Mutations in a minibinder against Immunity protein 30 domain-containing protein

The target is an Immunity protein 30 domain-containing protein from Planctomycetota.

Target sequence: MEAATISKLKKELALMNQAELMDAILRLARFKRDNKELLTYLLFMSHDEQAYADYLCEQIDGFYAETPTPPKKTIQKMLRWTNKCLRYSGNKETEVQVRIHFCRVLANSRVRINQSRVIENLFHNQINKIETLIEKLHEDLRFDFRQQLASL

Starting binder sequence: SIVATQTASFRRYLGRRVESYLEQGMSEAEAEKRLAGIRGRWYDQAARYADEEQLRDAAARLDAIFEEQMRIFRERSQ

Every structure and binding outcome described here is a computational prediction, not a measurement.

The first candidate puts L62F into helix 3 of the starting binder, and predicted affinity is lower. Neither side chain keeps a contact with the target. Elsewhere, binder T5 and Q24 lose their packing on target D48 and Q147, respectively, which suggests an indirect effect. The starting design remains the baseline, meaning the best design so far, on which each candidate is built.

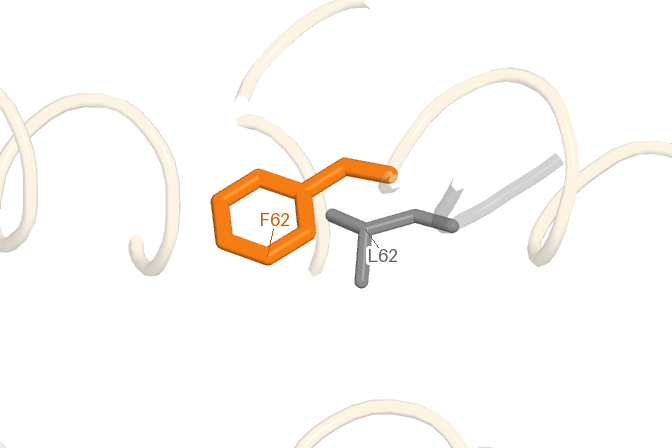
Binder L62F, with the old side chain gray and the new one orange; target residues are blue in close-ups, but none is near enough to appear here. Only one of the repeated predictions is pictured each time, with dashes for its possible hydrogen bonds; a bond that most other predictions lack is treated as absent in the text.

G37S, in helix 2, leaves predicted affinity about the same. The glycine only grazes target D140, whereas the serine hydrogen bonds to it. The new bond may do little more than replace bonds to water, and the mutation is not kept.

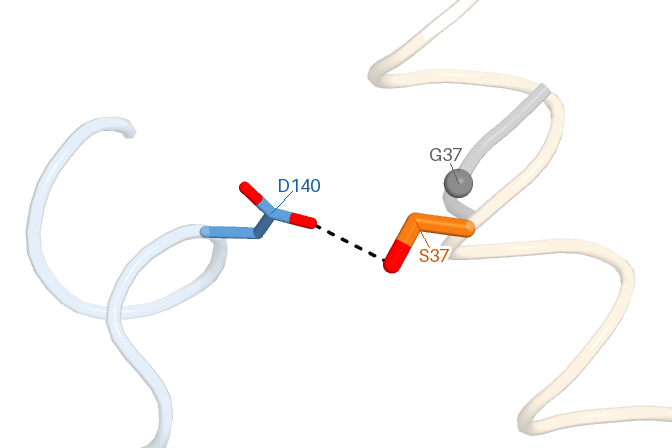
Binder G37S beside target D140.

With Y49V, also in helix 2, predicted affinity is essentially unchanged. The tyrosine brushes target loop residues S46 and H47, and the shorter valine has no lasting contact. Such a light touch appears to contribute little, and the baseline stays.

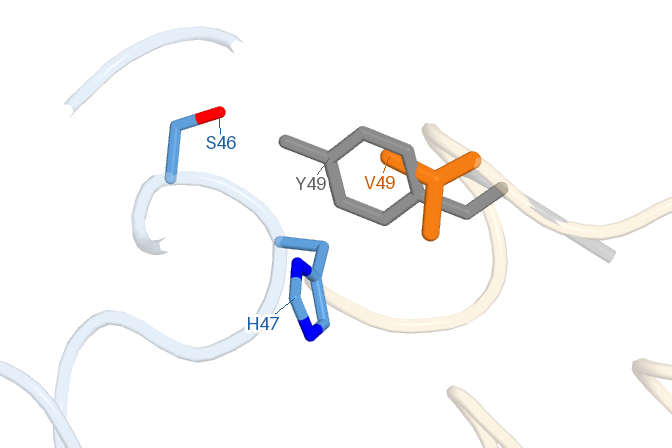
Binder Y49V with target S46 and H47.

Y13T, in helix 1, makes predicted affinity far lower. Binder Y13 lies against target Q50 and hydrogen bonds to target E93, while the threonine variant cannot be placed reliably on the target. A short, branched side chain probably cannot fill the space the ring occupies. Y13 is retained.

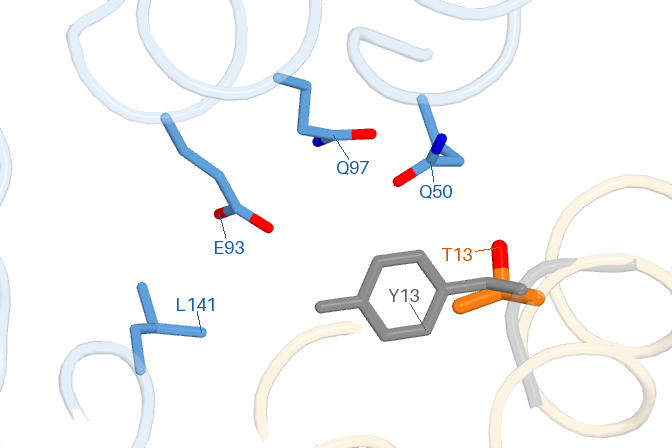
Binder Y13T among target Q50, E93, Q97 and L141.

T5S, in helix 1, makes predicted affinity higher. Threonine packs against target loop residue D48, and serine hydrogen bonds to it instead. Both have a hydroxyl, so shedding the methyl group plausibly frees it to turn toward the aspartate. This candidate becomes the baseline.

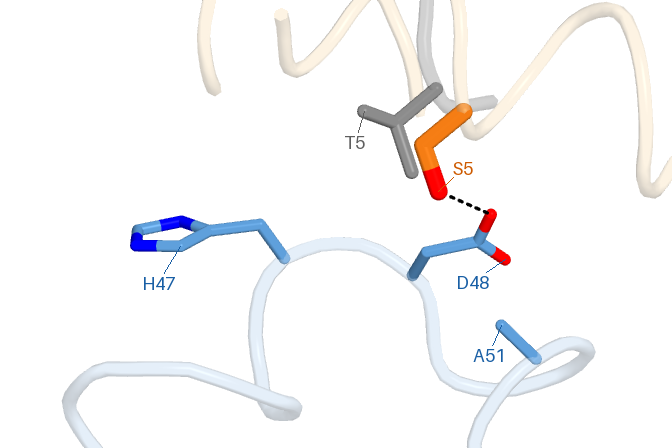
Binder T5S near target H47, D48 and A51.

For Y49F, predicted affinity is level with the baseline. Binder Y49 now rests on target H47, which the phenylalanine only skims, and a salt bridge from binder R17 to target D144 also disappears. Neither contact seems decisive. The mutation is set aside.

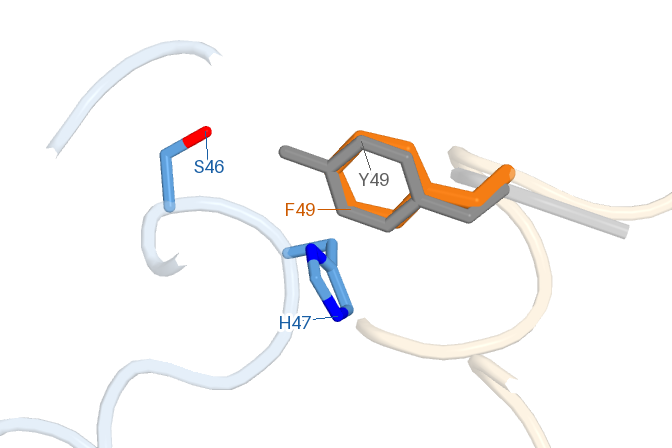
Binder Y49F next to target S46 and H47.

Q24F/Y49E alters helices 1 and 2 together, and predicted affinity is much lower. In the baseline, binder Q24 sits against target F143 and Q147, and binder Y49 against target H47. The candidate yields no trustworthy complex and is dropped. The ring might crowd its site, or the glutamate might be repelled by the acidic target surface, but the two effects cannot be separated.

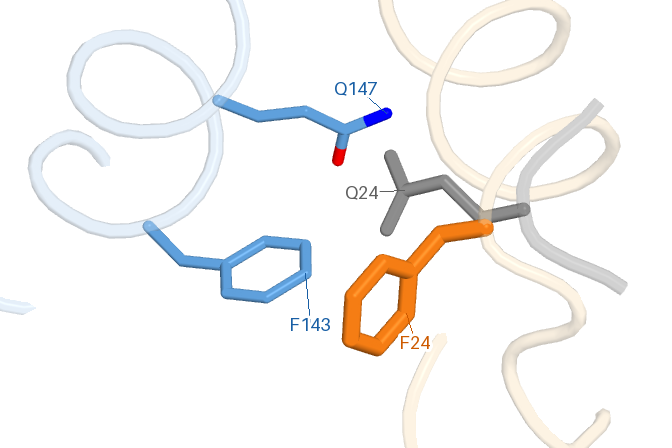
Binder Q24F with target F143 and Q147.

Y21F, in helix 1, gives far lower predicted affinity. The tyrosine both packs against and hydrogen bonds to target D144, and with phenylalanine the binder's placement becomes uncertain. Since only the hydroxyl is removed, its bond to the aspartate is likely an anchor. The baseline keeps Y21.

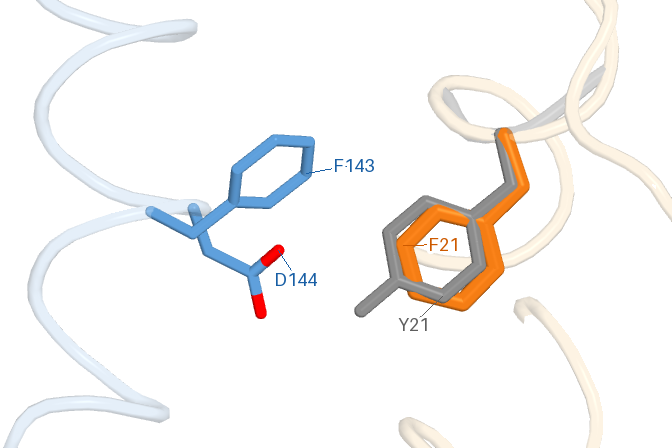
Binder Y21F, laid onto the baseline pose, with target F143 and D144.

Y49H makes no appreciable difference to predicted affinity. Histidine gives up the tyrosine's packing on target H47, and the salt bridge between binder R17 and target D144 is again absent. Position 49 thus tolerates valine, phenylalanine and histidine, though none displaces the baseline.

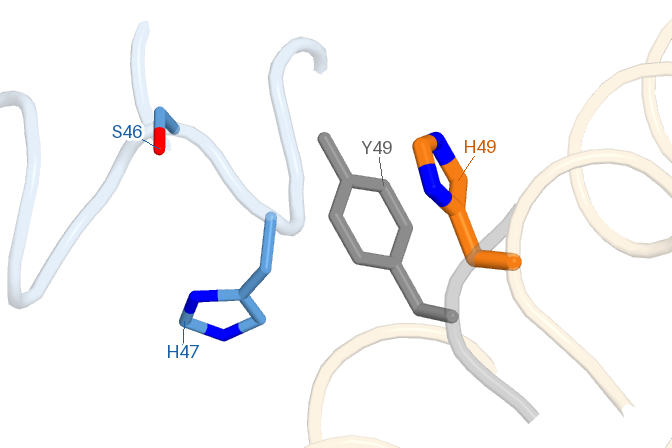
Binder Y49H alongside target S46 and H47.

When S9F/R34M is introduced, predicted affinity is sharply lower. Binder S9, in helix 1, hydrogen bonds to target D48 and packs against target Q50, while binder R34, in helix 2, leans on target F143. No dependable binding arrangement emerges for the pair, which is discarded. Phenylalanine may be too bulky for the serine's place, although either mutation could be responsible.

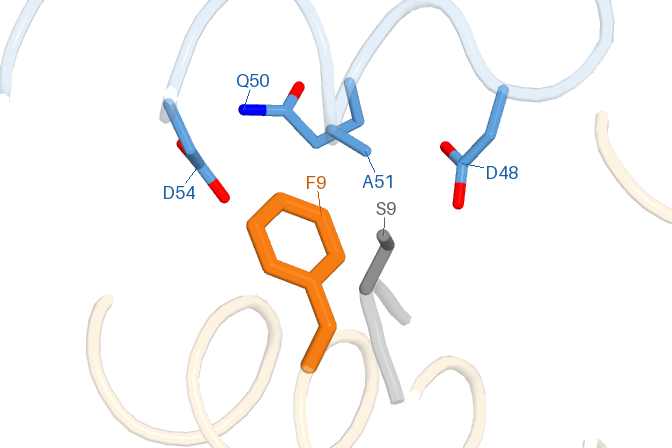
Binder S9F, superimposed on the baseline pose, with target D48, Q50, A51 and D54.

The candidate S5R/Q45N has lower predicted affinity. The serine's hydrogen bond to target D48 gives way to a glancing contact from arginine, with no salt bridge despite the opposite charges. At binder position 45, in helix 2, neither amide engages the target consistently. The lost bond is a plausible cause, but Q45N may contribute, and neither mutation is kept.

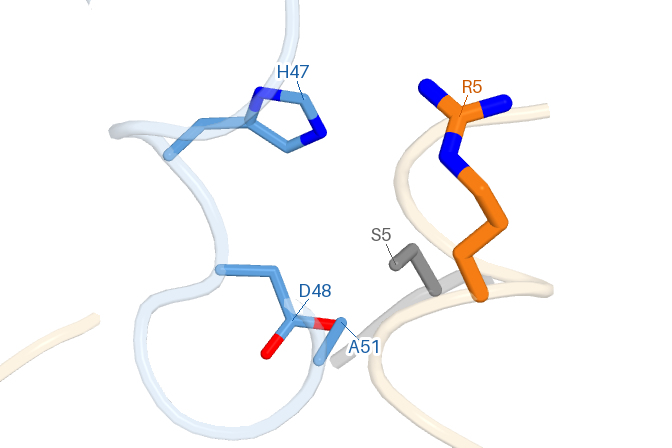
Binder S5R with target H47, D48 and A51.

With R34I alone, predicted affinity is far lower. Arginine packs against target F143, whereas isoleucine meets target D140. New contacts form from binder Y13, S20 and I38 to target E93, D144 and L141, respectively. However, binder Q6 loses its backbone hydrogen bond to target D48, S9 its packing on target Q50, and Y21 its hydrogen bond to target D144. Such widespread changes suggest that the long arginine helps seat the whole binder. R34 stays.

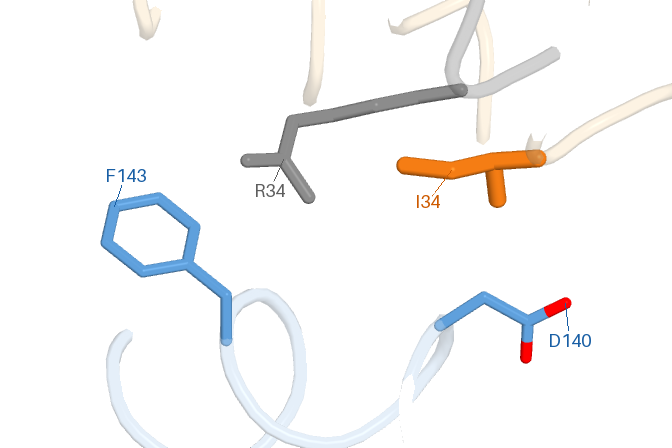
Binder R34I near target D140 and F143.

S9A/Y13W changes neighbouring turns of helix 1, and predicted affinity is much lower. The original residues both touch target Q50 and hydrogen bond to target D48 and E93, respectively. The mutations remove both hydroxyls and enlarge the ring, but the modelled complex is too uncertain to show which change matters. The baseline stands.

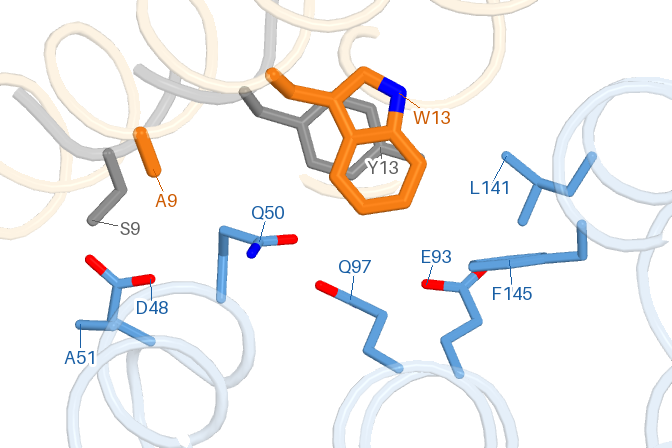
Binder S9A/Y13W among target D48, Q50, A51, E93, Q97, L141 and F145.

For W42F, in helix 2, predicted affinity is higher. Both rings rest on target Q50. Elsewhere, binder Q45 gains a hydrogen bond to the backbone of target E49, and binder R41 loses its salt bridge with target D140. The smaller ring may let this stretch of the helix settle closer to the target. W42F joins T5S in the baseline.

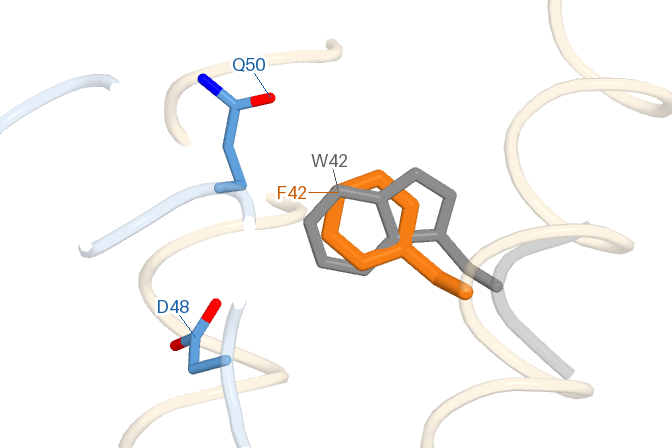
Binder W42F beside target D48 and Q50.

Q6N, in helix 1, results in lower predicted affinity. Glutamine hydrogen bonds to the backbone of target H47, packs against target D48 and shares a backbone hydrogen bond with that aspartate. Asparagine keeps only the last of these, probably because it is one carbon too short to reach the loop in the same way. Q6 is retained.

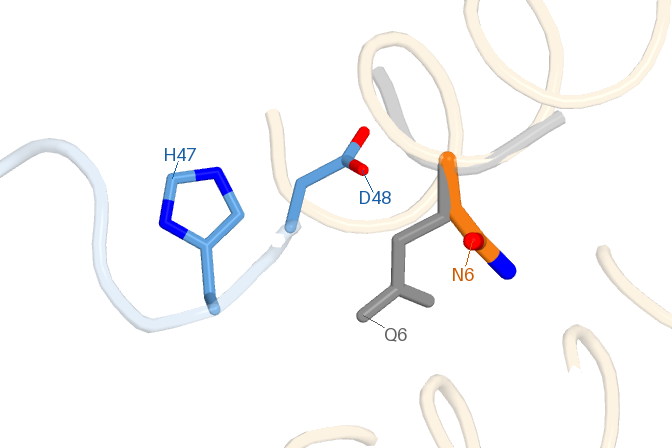
Binder Q6N with target H47 and D48.

With S5F/R34W, predicted affinity is far lower. Large rings replace both the serine that bonds to target D48 and the arginine that lies on target F143, and the binder has no well-defined position on the target. Both sites appear sensitive from their single mutations, so either could explain the result. The pair is rejected.

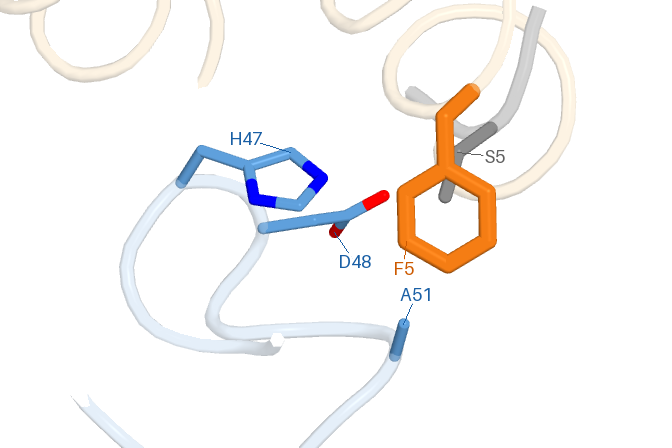
Binder S5F near target H47, D48 and A51.

S20D/Q24I, toward the end of helix 1, gives higher predicted affinity. Binder S20 hydrogen bonds to target Q147 in the baseline, while D20 just brushes target Q148. Binder Q24 packs against target Q147, while I24 packs against target F143. Meanwhile, binder R17 trades its salt bridge with target D144 for packing, and binder Y13 loses its hydrogen bond to target E93. A hydrophobic side chain against the target's aromatic ring could explain the gain, but neither mutation is tested alone. Both are kept.

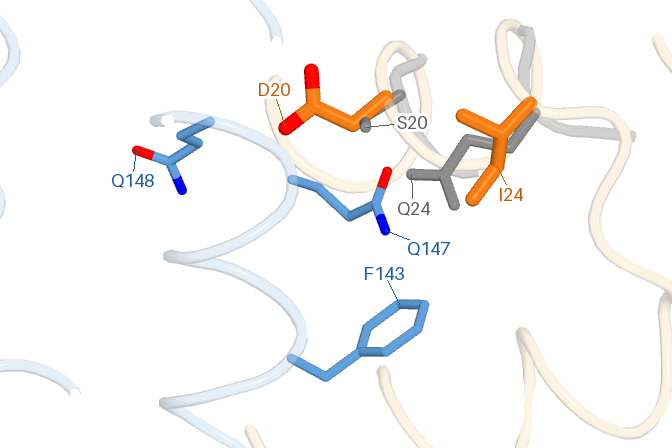
Binder S20D/Q24I with target F143, Q147 and Q148.

The best design overall is T5S/S20D/Q24I/W42F. Its predicted affinity is far higher than that of the starting binder, and its interface is modelled with confidence.

Final binder sequence: SIVASQTASFRRYLGRRVEDYLEIGMSEAEAEKRLAGIRGRFYDQAARYADEEQLRDAAARLDAIFEEQMRIFRERSQ

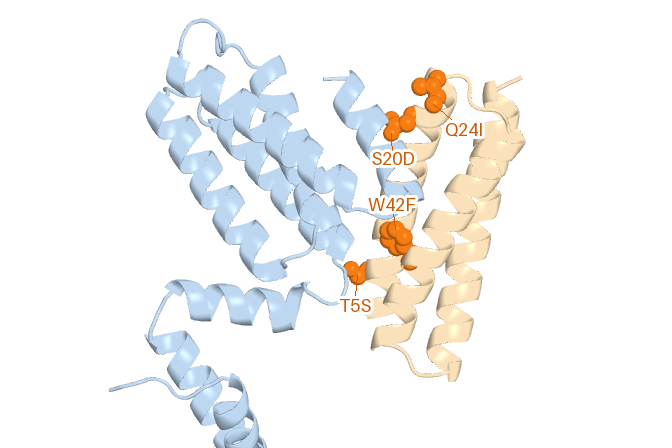
The whole final complex, with the target pale blue, the binder pale orange and the side chains that differ from the start as orange spheres.

The predictions favor a binder that holds two patches of this target. At the first, from target H47 to D54, they favor small hydroxyl side chains at binder positions 5 and 9 to bond with target D48, and a glutamine at 6 to reach the backbone of target H47. Target Q50 is best covered by tyrosine at 13 and by phenylalanine, in preference to tryptophan, at 42. Binder R12 and R16 form salt bridges with target D54, though no candidate tests them.

At the second patch, the predictions favor tyrosine at binder position 21, with its hydroxyl on target D144, and I24, M26 and the long R34 side chain around target F143. The support for I24 comes only in combination with D20. Binder position 49 is fairly permissive, and an extra hydrogen bond from position 37 brings no predicted gain. The changes to avoid are shortening binder Q6, Y13 or R34, removing the Y21 hydroxyl, and placing phenylalanine at 62. Bulky residues at 5 and 9 also look unfavorable, although that evidence comes only from paired mutations.